User: The target is a thioredoxin from an unclassified Nitrospirota bacterium: MKFFEILKKNAGANGKSNEITIINVDDHTFRTEVVQSDLPVLAYLWAEWCPSCIRQSKVIDEIAGTVSQKMRIVKINVDQSRQIVQLYSIRSIPTILLIRNGLELKRMVGCKSKRAIIKIVKQSLPVINFSATPALEDQLP

The starting minibinder is: MLEELERYALEVIRAGREESPDPGEGEEAIRIGERLLDRARAARAALERDPKKKSFRTYMRENYGYLPQ

The predicted pose of the binder on its target:
Amino acid sequence: MKFFEILKKNAGANGKSNEITIINVDDHTFRTEVVQSDLPVLAYLWAEWCPSCIRQSKVIDEIAGTVSQKMRIVKINVDQSRQIVQLYSIRSIPTILLIRNGLELKRMVGCKSKRAIIKIVKQSLPVINFSATPALEDQLP
Amino acid sequence: MLEELERYALEVIRAGREESPDPGEGEEAIRIGERLLDRARAARAALERDPKKKSFRTYMRENYGYLPQ
Repeated sequence: MKFFEILKKNAGANGKSNEITIINVDDHTFRTEVVQSDLPVLAYLWAEWCPSCIRQSKVIDEIAGTVSQKMRIVKINVDQSRQIVQLYSIRSIPTILLIRNGLELKRMVGCKSKRAIIKIVKQSLPVINFSATPALEDQLP
Repeated sequence: MLEELERYALEVIRAGREESPDPGEGEEAIRIGERLLDRARAARAALERDPKKKSFRTYMRENYGYLPQ
């Protein structure tokens, strides 16, 4: 429940509300937050014992700050999500899944750059856009 | 979660057959539901085959031998 503090990274100083939410998902919330999501989902799978996941998590946060509001971003701790791990046959971390209607569209295994992730998302879901700046509210008039 | 997901997948299939106003959309919903059902059933079967494996970290240690000492 404490993961929602990440929501404010790259939010403008003026407190722009309702920015893209990165939420923590596990076996108990998966159906509601991922399968029944009205939006495509970028799911980031990680664990505390995974050193490279620390760097990857920062990349995910950056992407969340630049993506349009037409995609949901979730983080899934594999140690608390055994059924999700089996559902997608996860064999290594970090792993990023692009999911629609609960079904995997793309799988990105290992550390990926922001550019690599954005490229794959745009190839699969052309309507999703990423701004050059972190959040539109940060633009200077 | 997996049992819930199977029930959801079956409902998607039923709705695609019985409630879709467009046959093409109905067939797409059925395809999505069938794939989701197959994945959920396969995941449950995999968990039943290897109940001794409790976590992903344990699996990695047993298969790759990362022992700090």

Where does it sit?

Advisor: Binder helices 1 and 2 meet the target helix carrying Q83, Q86 and L87. Helix 1 also reaches target R31 and V35, helix 2 covers target N101 to L103, and helix 3 rests against target W49. All structures and outcomes here are model predictions, untested by experiment.

User: How do the binder substitutions Y8L and L47F affect recognition of the target?

Advisor: Predicted recognition suffers. In helix 1, Y8 spans target R31, V35 and Q36, whereas the smaller leucine keeps Q36 and trades the others for target L7. In helix 2, F47 extends beyond target Q86 to R82 and Q83. Either substitution could be responsible, and the start remains the running best.

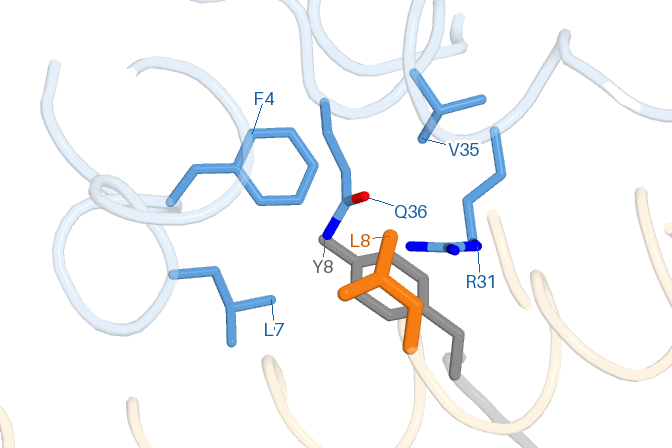
Y8L near target L7, R31, V35 and Q36, with the old side chain gray, the new one orange and target residues blue. Each close-up shows one of several predicted models, with close polar atoms joined by dashes; some don't hold up in repeat predictions, and the text doesn't count them.

User: Any binding benefit from I32D and A40M?

Advisor: None. They are a large predicted liability. In helix 2, I32 lies against target N101 and L103, but aspartate keeps only L103, probably a poor neighbour for a charge. Position 40 just grazes target L87 either way. The binder moves, and its L5, R39 and A43 lose contact with L87.

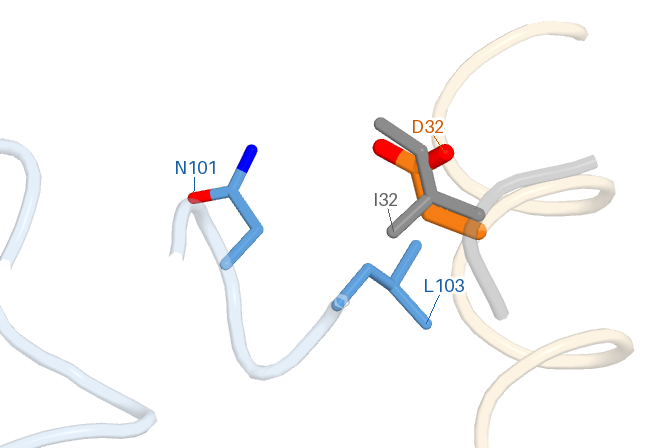
I32D beside target N101 and L103.

User: Do L10E and R39E leave predicted binding unchanged?

Advisor: Yes, essentially, so neither is kept. Position 10 in helix 1 has no consistent target contact. Glutamate at 39 gives up the arginine's hydrogen bond to the backbone of target L87, and the binder repositions, suggesting that this bond is dispensable.

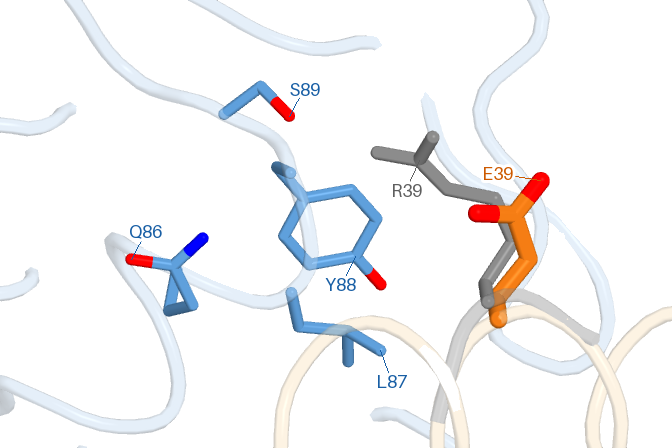
R39E beside target Q86 to S89.

User: Can you help me understand what L2H and K54Y do to recognition?

Advisor: It suffers badly in the prediction. L2 normally nestles against target Q83 and L87, while loop residue K54 only skims target R82. A more polar histidine may suit the L87 surface poorly, but this candidate cannot be placed reliably, so its contacts are unknown.

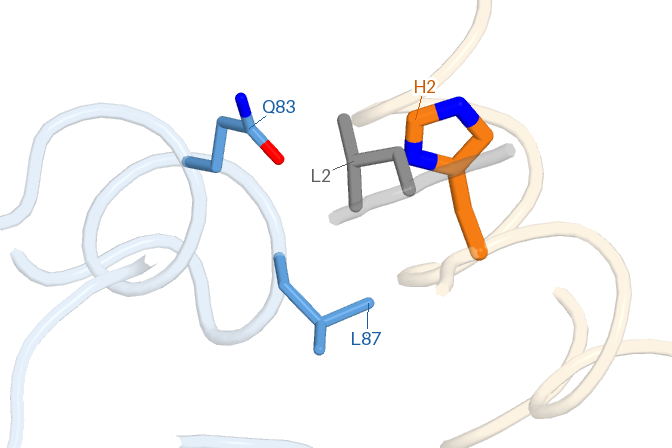
L2H beside target Q83 and L87.

User: Is anything gained from M1F and R57A?

Advisor: No, predicted binding is far worse. M1 fits among target D27, F30, Q83 and I84. Phenylalanine keeps these and adds target L87, but the backbone hydrogen bond to Q83 goes, as does binder E4's packing against target R31. Perhaps a rigid ring fits less well than flexible methionine. In helix 3, A57 still meets target W49 and adds V78 and D79.

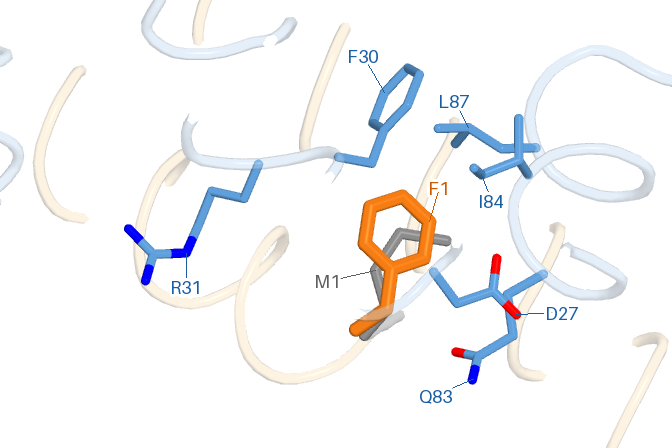
M1F among target D27, F30, Q83, I84 and L87.

User: Does predicted binding stay the same with A46Y and L47M?

Advisor: No, it goes down. Both helix 2 positions touch target Q86. Tyrosine adds bulk without a new partner, while methionine also reaches target R82 and Q83. The contacts don't explain the decline, though the earlier candidate replacing L47 also falls behind.

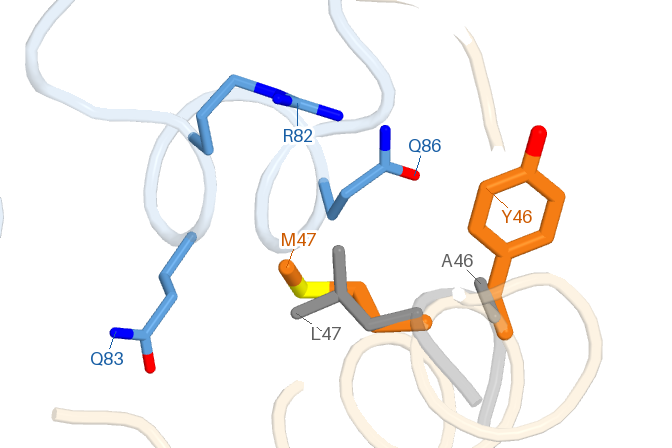
L47M and A46Y beside target R82, Q83 and Q86.

User: How does recognition respond to L2I and K54Q?

Advisor: It looks essentially the same in the model. I2 retains the packing and backbone hydrogen bond with target Q83 but loses L87. Q54 forms a backbone hydrogen bond with target R82, and binder D50 gains a salt bridge there, while binder R39 loses its hydrogen bond. Gains and losses may cancel, and the start stays.

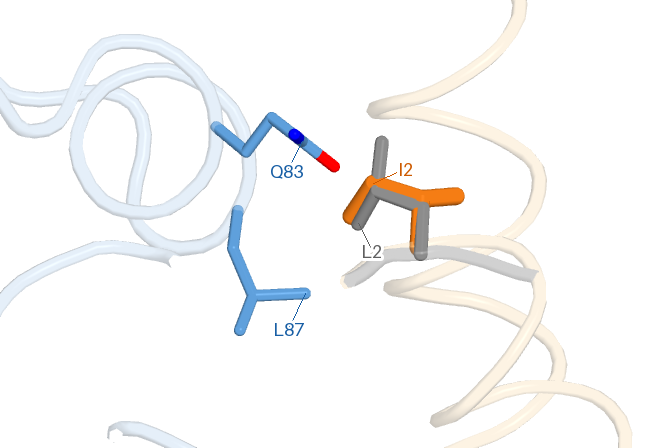
L2I near target Q83 and L87, with the old binder overlaid on the new pose.

User: Would M1R and R57I benefit binding?

Advisor: No, they are a severe predicted liability, leaving no trustworthy pose. Arginine would bring a charge to M1's partly hydrophobic niche by target F30 and I84, a plausible cause. However, R57, which lies against target W49, changes too.

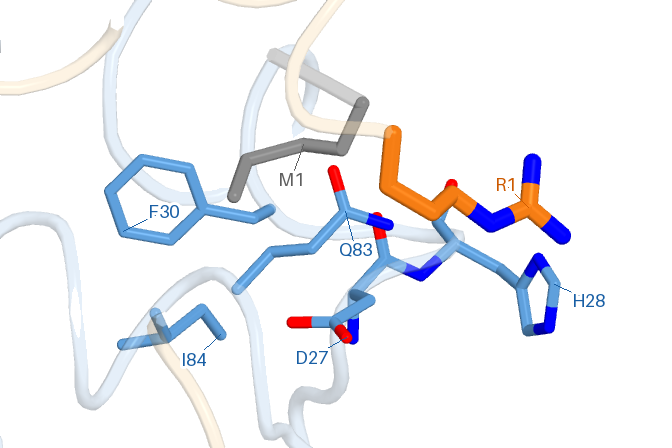
M1R near target D27, F30, Q83 and I84, with the variant overlaid on the earlier design's pose.

User: Is predicted binding unaffected by L36S and R39D?

Advisor: No, it drops sharply, and the binder's placement becomes uncertain. In helix 2, L36 covers target G102 and L103, and serine offers little nonpolar surface to replace it. Since an acidic residue at 39 is tolerated in the R39E candidate, I suspect L36S, although aspartate also favors helices less than glutamate does.

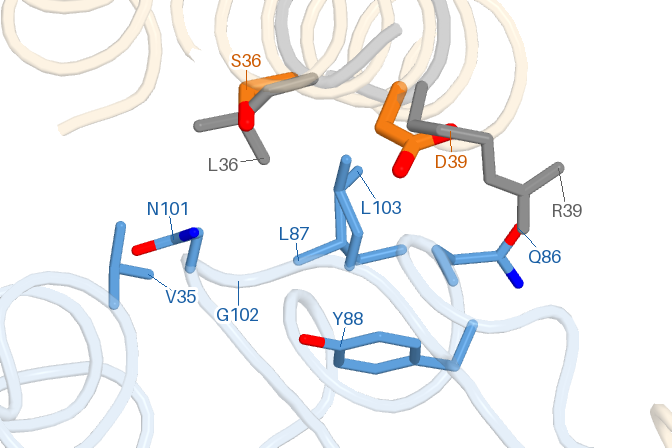
L36S and R39D near target L87, G102 and L103, with the variant overlaid on the earlier design's pose.

User: What do S20A and E25A mean for recognition?

Advisor: Predicted recognition improves. Neither S20, in a loop, nor E25, in helix 2, has a regular target partner, but both alanines touch target F4. The binder settles differently, bringing its A15 and P21 against F4 too, and its V12 against target F3. Small nonpolar side chains probably let these aromatic rings come close. This candidate becomes the running best.

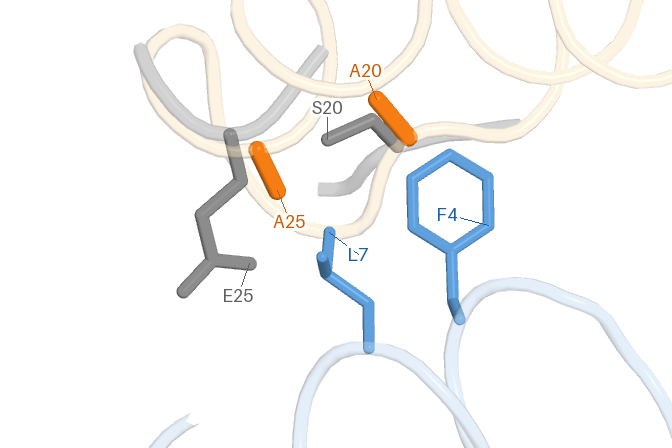
E25A and S20A near target F4 and L7, with the old binder overlaid on the new pose.

User: On that design, any benefit from K53P and N63R?

Advisor: No predicted benefit, no harm, so neither is retained. Loop residue K53 hardly meets target R82, whereas proline rests against it, though binder D50 loses its salt bridge to R82. In helix 3, the previously unengaged position 63 now puts a positive charge near target R91, possibly offsetting any gain.

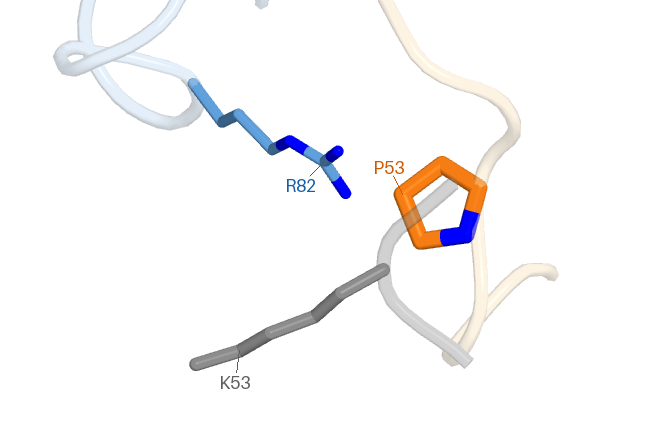
K53P beside target R82.

User: Do A25E and Y59R leave predicted binding where it is?

Advisor: Yes, roughly. Restoring E25 removes its contact with target F4, and binder A15 loses F4 too. In helix 3, R59 swaps tyrosine's hydrogen bond to target Q86 for a position near the like-charged R82, while binder F56 gains target I90 and S92. Opposing effects may be hidden here, and the running best stands.

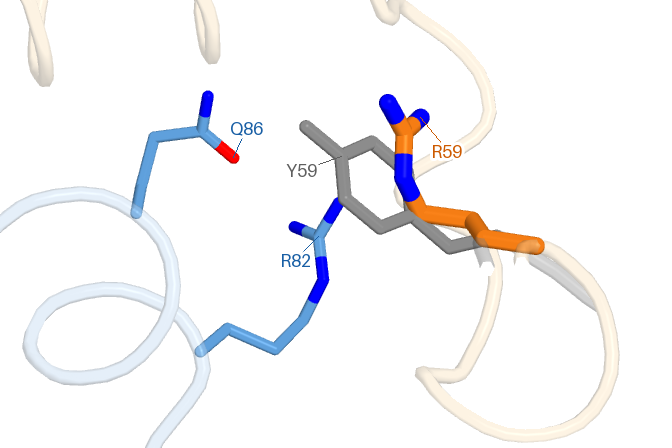
Y59R near target R82 and Q86.

User: I wonder how A29Y and M60W affect recognition.

Advisor: It is predicted to suffer greatly. A29 in helix 2 sits against target F3 and F4, while tyrosine leaves F3 and reaches target L7 and K8. In helix 3, tryptophan loses M60's contacts with target I90 and R91. The binder is displaced, and its M1 loses target D27, F30 and the Q83 hydrogen bond. The rings may simply be too bulky.

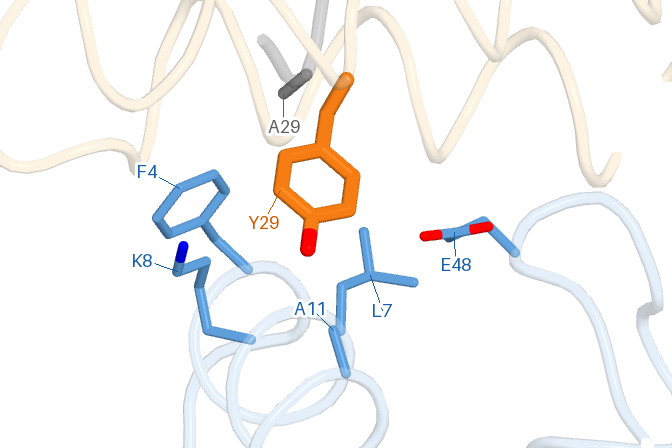
A29Y near target F4, L7 and K8, with the old binder overlaid on the new pose.

User: Does binding gain from R35F and L36F?

Advisor: No, the pair is a major predicted liability. F35 touches target L103 as the arginine does. F36 keeps target G102 but turns from L103 toward V35 and L87. Binder Y8 loses target R31, and binder A46 loses target Q86. Shape seems to matter here as well as hydrophobicity.

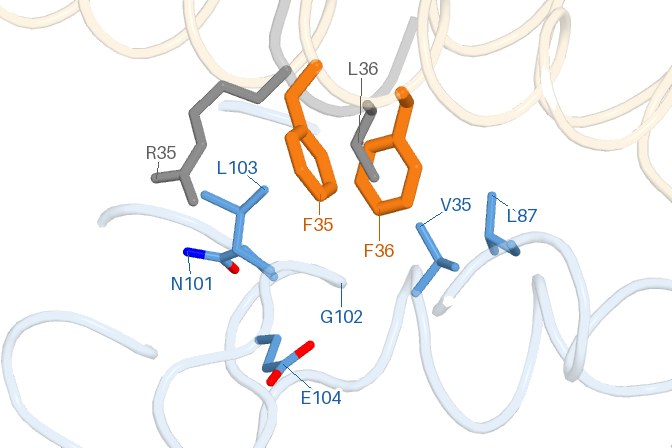
L36F and R35F near target V35, L87, G102 and L103.

User: Is predicted binding unchanged by E19K and R57E?

Advisor: Yes, near enough, and neither is adopted. Position 19 in helix 1 only brushes target F4 with either charge. E57 lies against target W49 just as arginine does. That tolerance points toward M1 as the likelier problem in the earlier pairs changing positions 1 and 57.

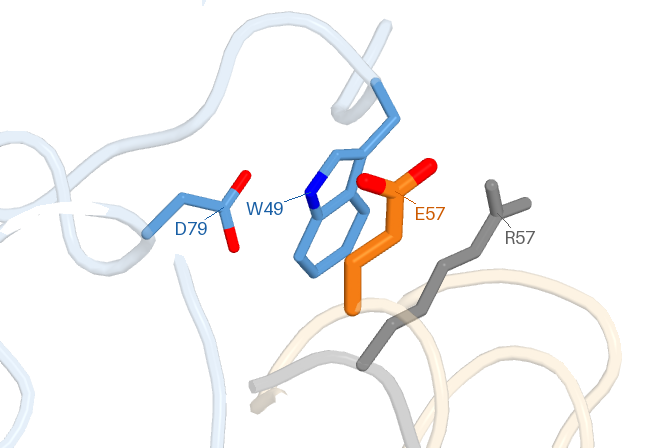
R57E near target W49 and D79.

User: How well is the target recognised with K53P and Y59R together?

Advisor: Recognition improves in the prediction, making this the running best. P53 leans on target R82 and may stiffen the loop. R59 again gives up the hydrogen bond to target Q86 and approaches R82, hardly an obvious advantage. Binder F56, though, gains target I90, R91 and S92, which may outweigh binder M60's loss of R91. Each substitution appears earlier in a neutral pair, so neither earns sole credit.

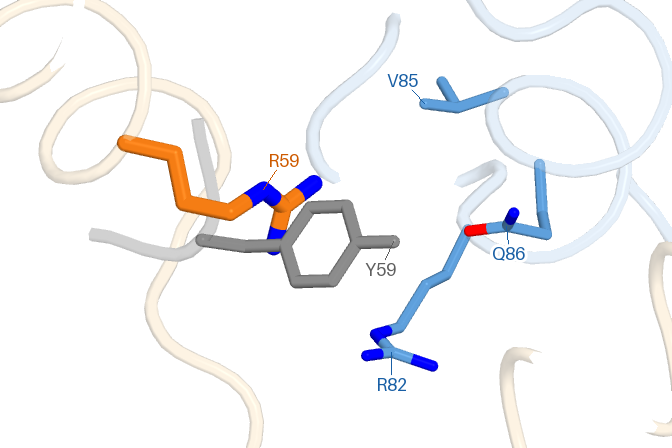
Y59R near target R82, V85 and Q86.

User: Any advantage in A29M and L36R?

Advisor: None. Predicted binding is much poorer. M29 loses alanine's contacts with target F3 and F4. R36 keeps target L103, adds V35 and N101, and hydrogen-bonds to the N101 backbone, but leaves G102. Binder L5 also loses target L87. The new polar bond apparently cannot make up for the lost fit.

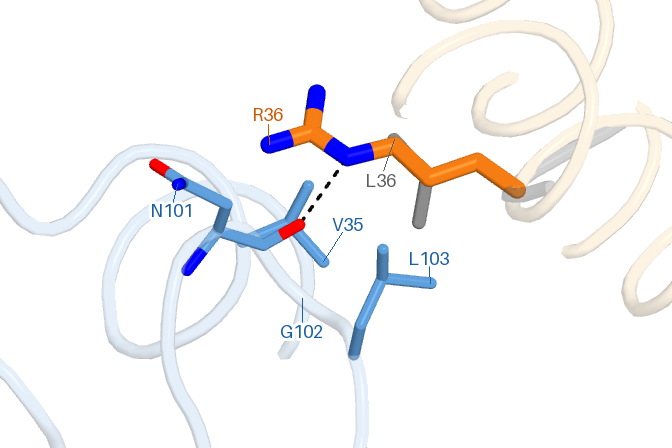
L36R among target V35 and N101 to L103.

User: Does predicted binding hold steady with A20S and P53T?

Advisor: No, it falls. Serine at 20 moves from target F4 to F3, and threonine loses proline's contact with target R82. At the binder's tail, P68 loses target C50 and Q69 loses its hydrogen bonds to target S52. Both loop changes may contribute, so A20 and P53 stay.

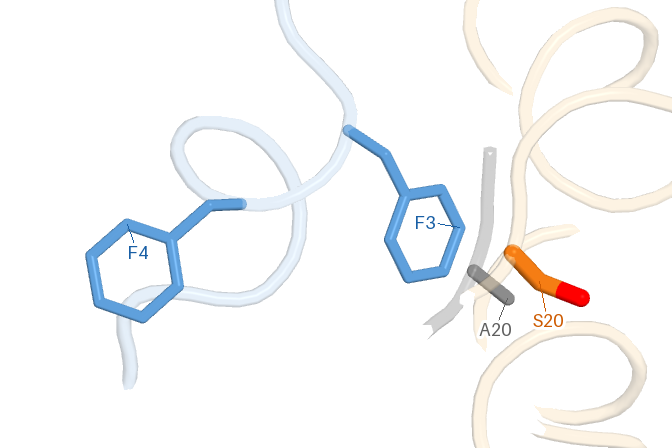
A20S beside target F3 and F4.

User: What effect do E19Y and Y64E have on recognition?

Advisor: Predicted recognition looks much the same, so neither is kept. Y19 remains at the fringe of target F4. In helix 3, glutamate loses Y64's contact with target R91 and forms no salt bridge in its place. Binder P68 loses target W49, C50 and I93, so these contacts appear expendable here.

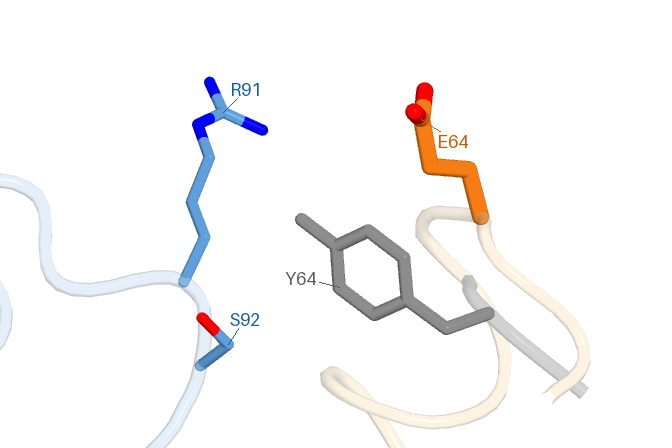
Y64E near target R91 and S92.

User: Which design is best overall?

Advisor: The one carrying S20A, E25A, K53P and Y59R, which is predicted to be far better than the start, with a confidently modelled interface: MLEELERYALEVIRAGREEAPDPGAGEEAIRIGERLLDRARAARAALERDPKPKSFRTRMRENYGYLPQ

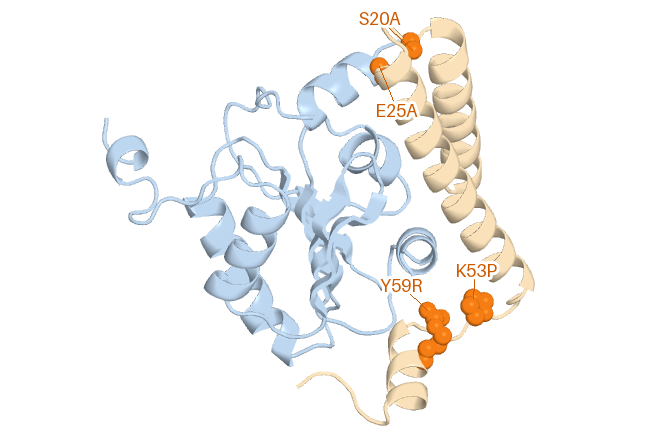
The final complex, with the target pale blue, the binder pale orange and side chains that differ from the start as orange spheres.

User: So what does this target want from a binder?

Advisor: The predictions favor closely fitted nonpolar side chains, though paired substitutions make individual assignments tentative. Binder M1 suits the niche by target F30 and I84, with leucine or isoleucine at 2 beside target Q83. Binder Y8 spans target R31 to Q36, aliphatic I32 and L36 cover the target's L103 patch, and L47 sits by target Q86. Small alanines at 20, 25 and 29 accommodate the target's F3 and F4 rings.

The predictions also favor P53 and R59 together near target R82, with aromatic F56 spread across target W49 and I90 to I93. Binder positions 19, 39 and 57 tolerate charge reversal in some candidates. They argue against a ring or charge at 1, aspartate at 32, larger residues at 29, and serine, phenylalanine or arginine at 36, even when the replacement makes new contacts.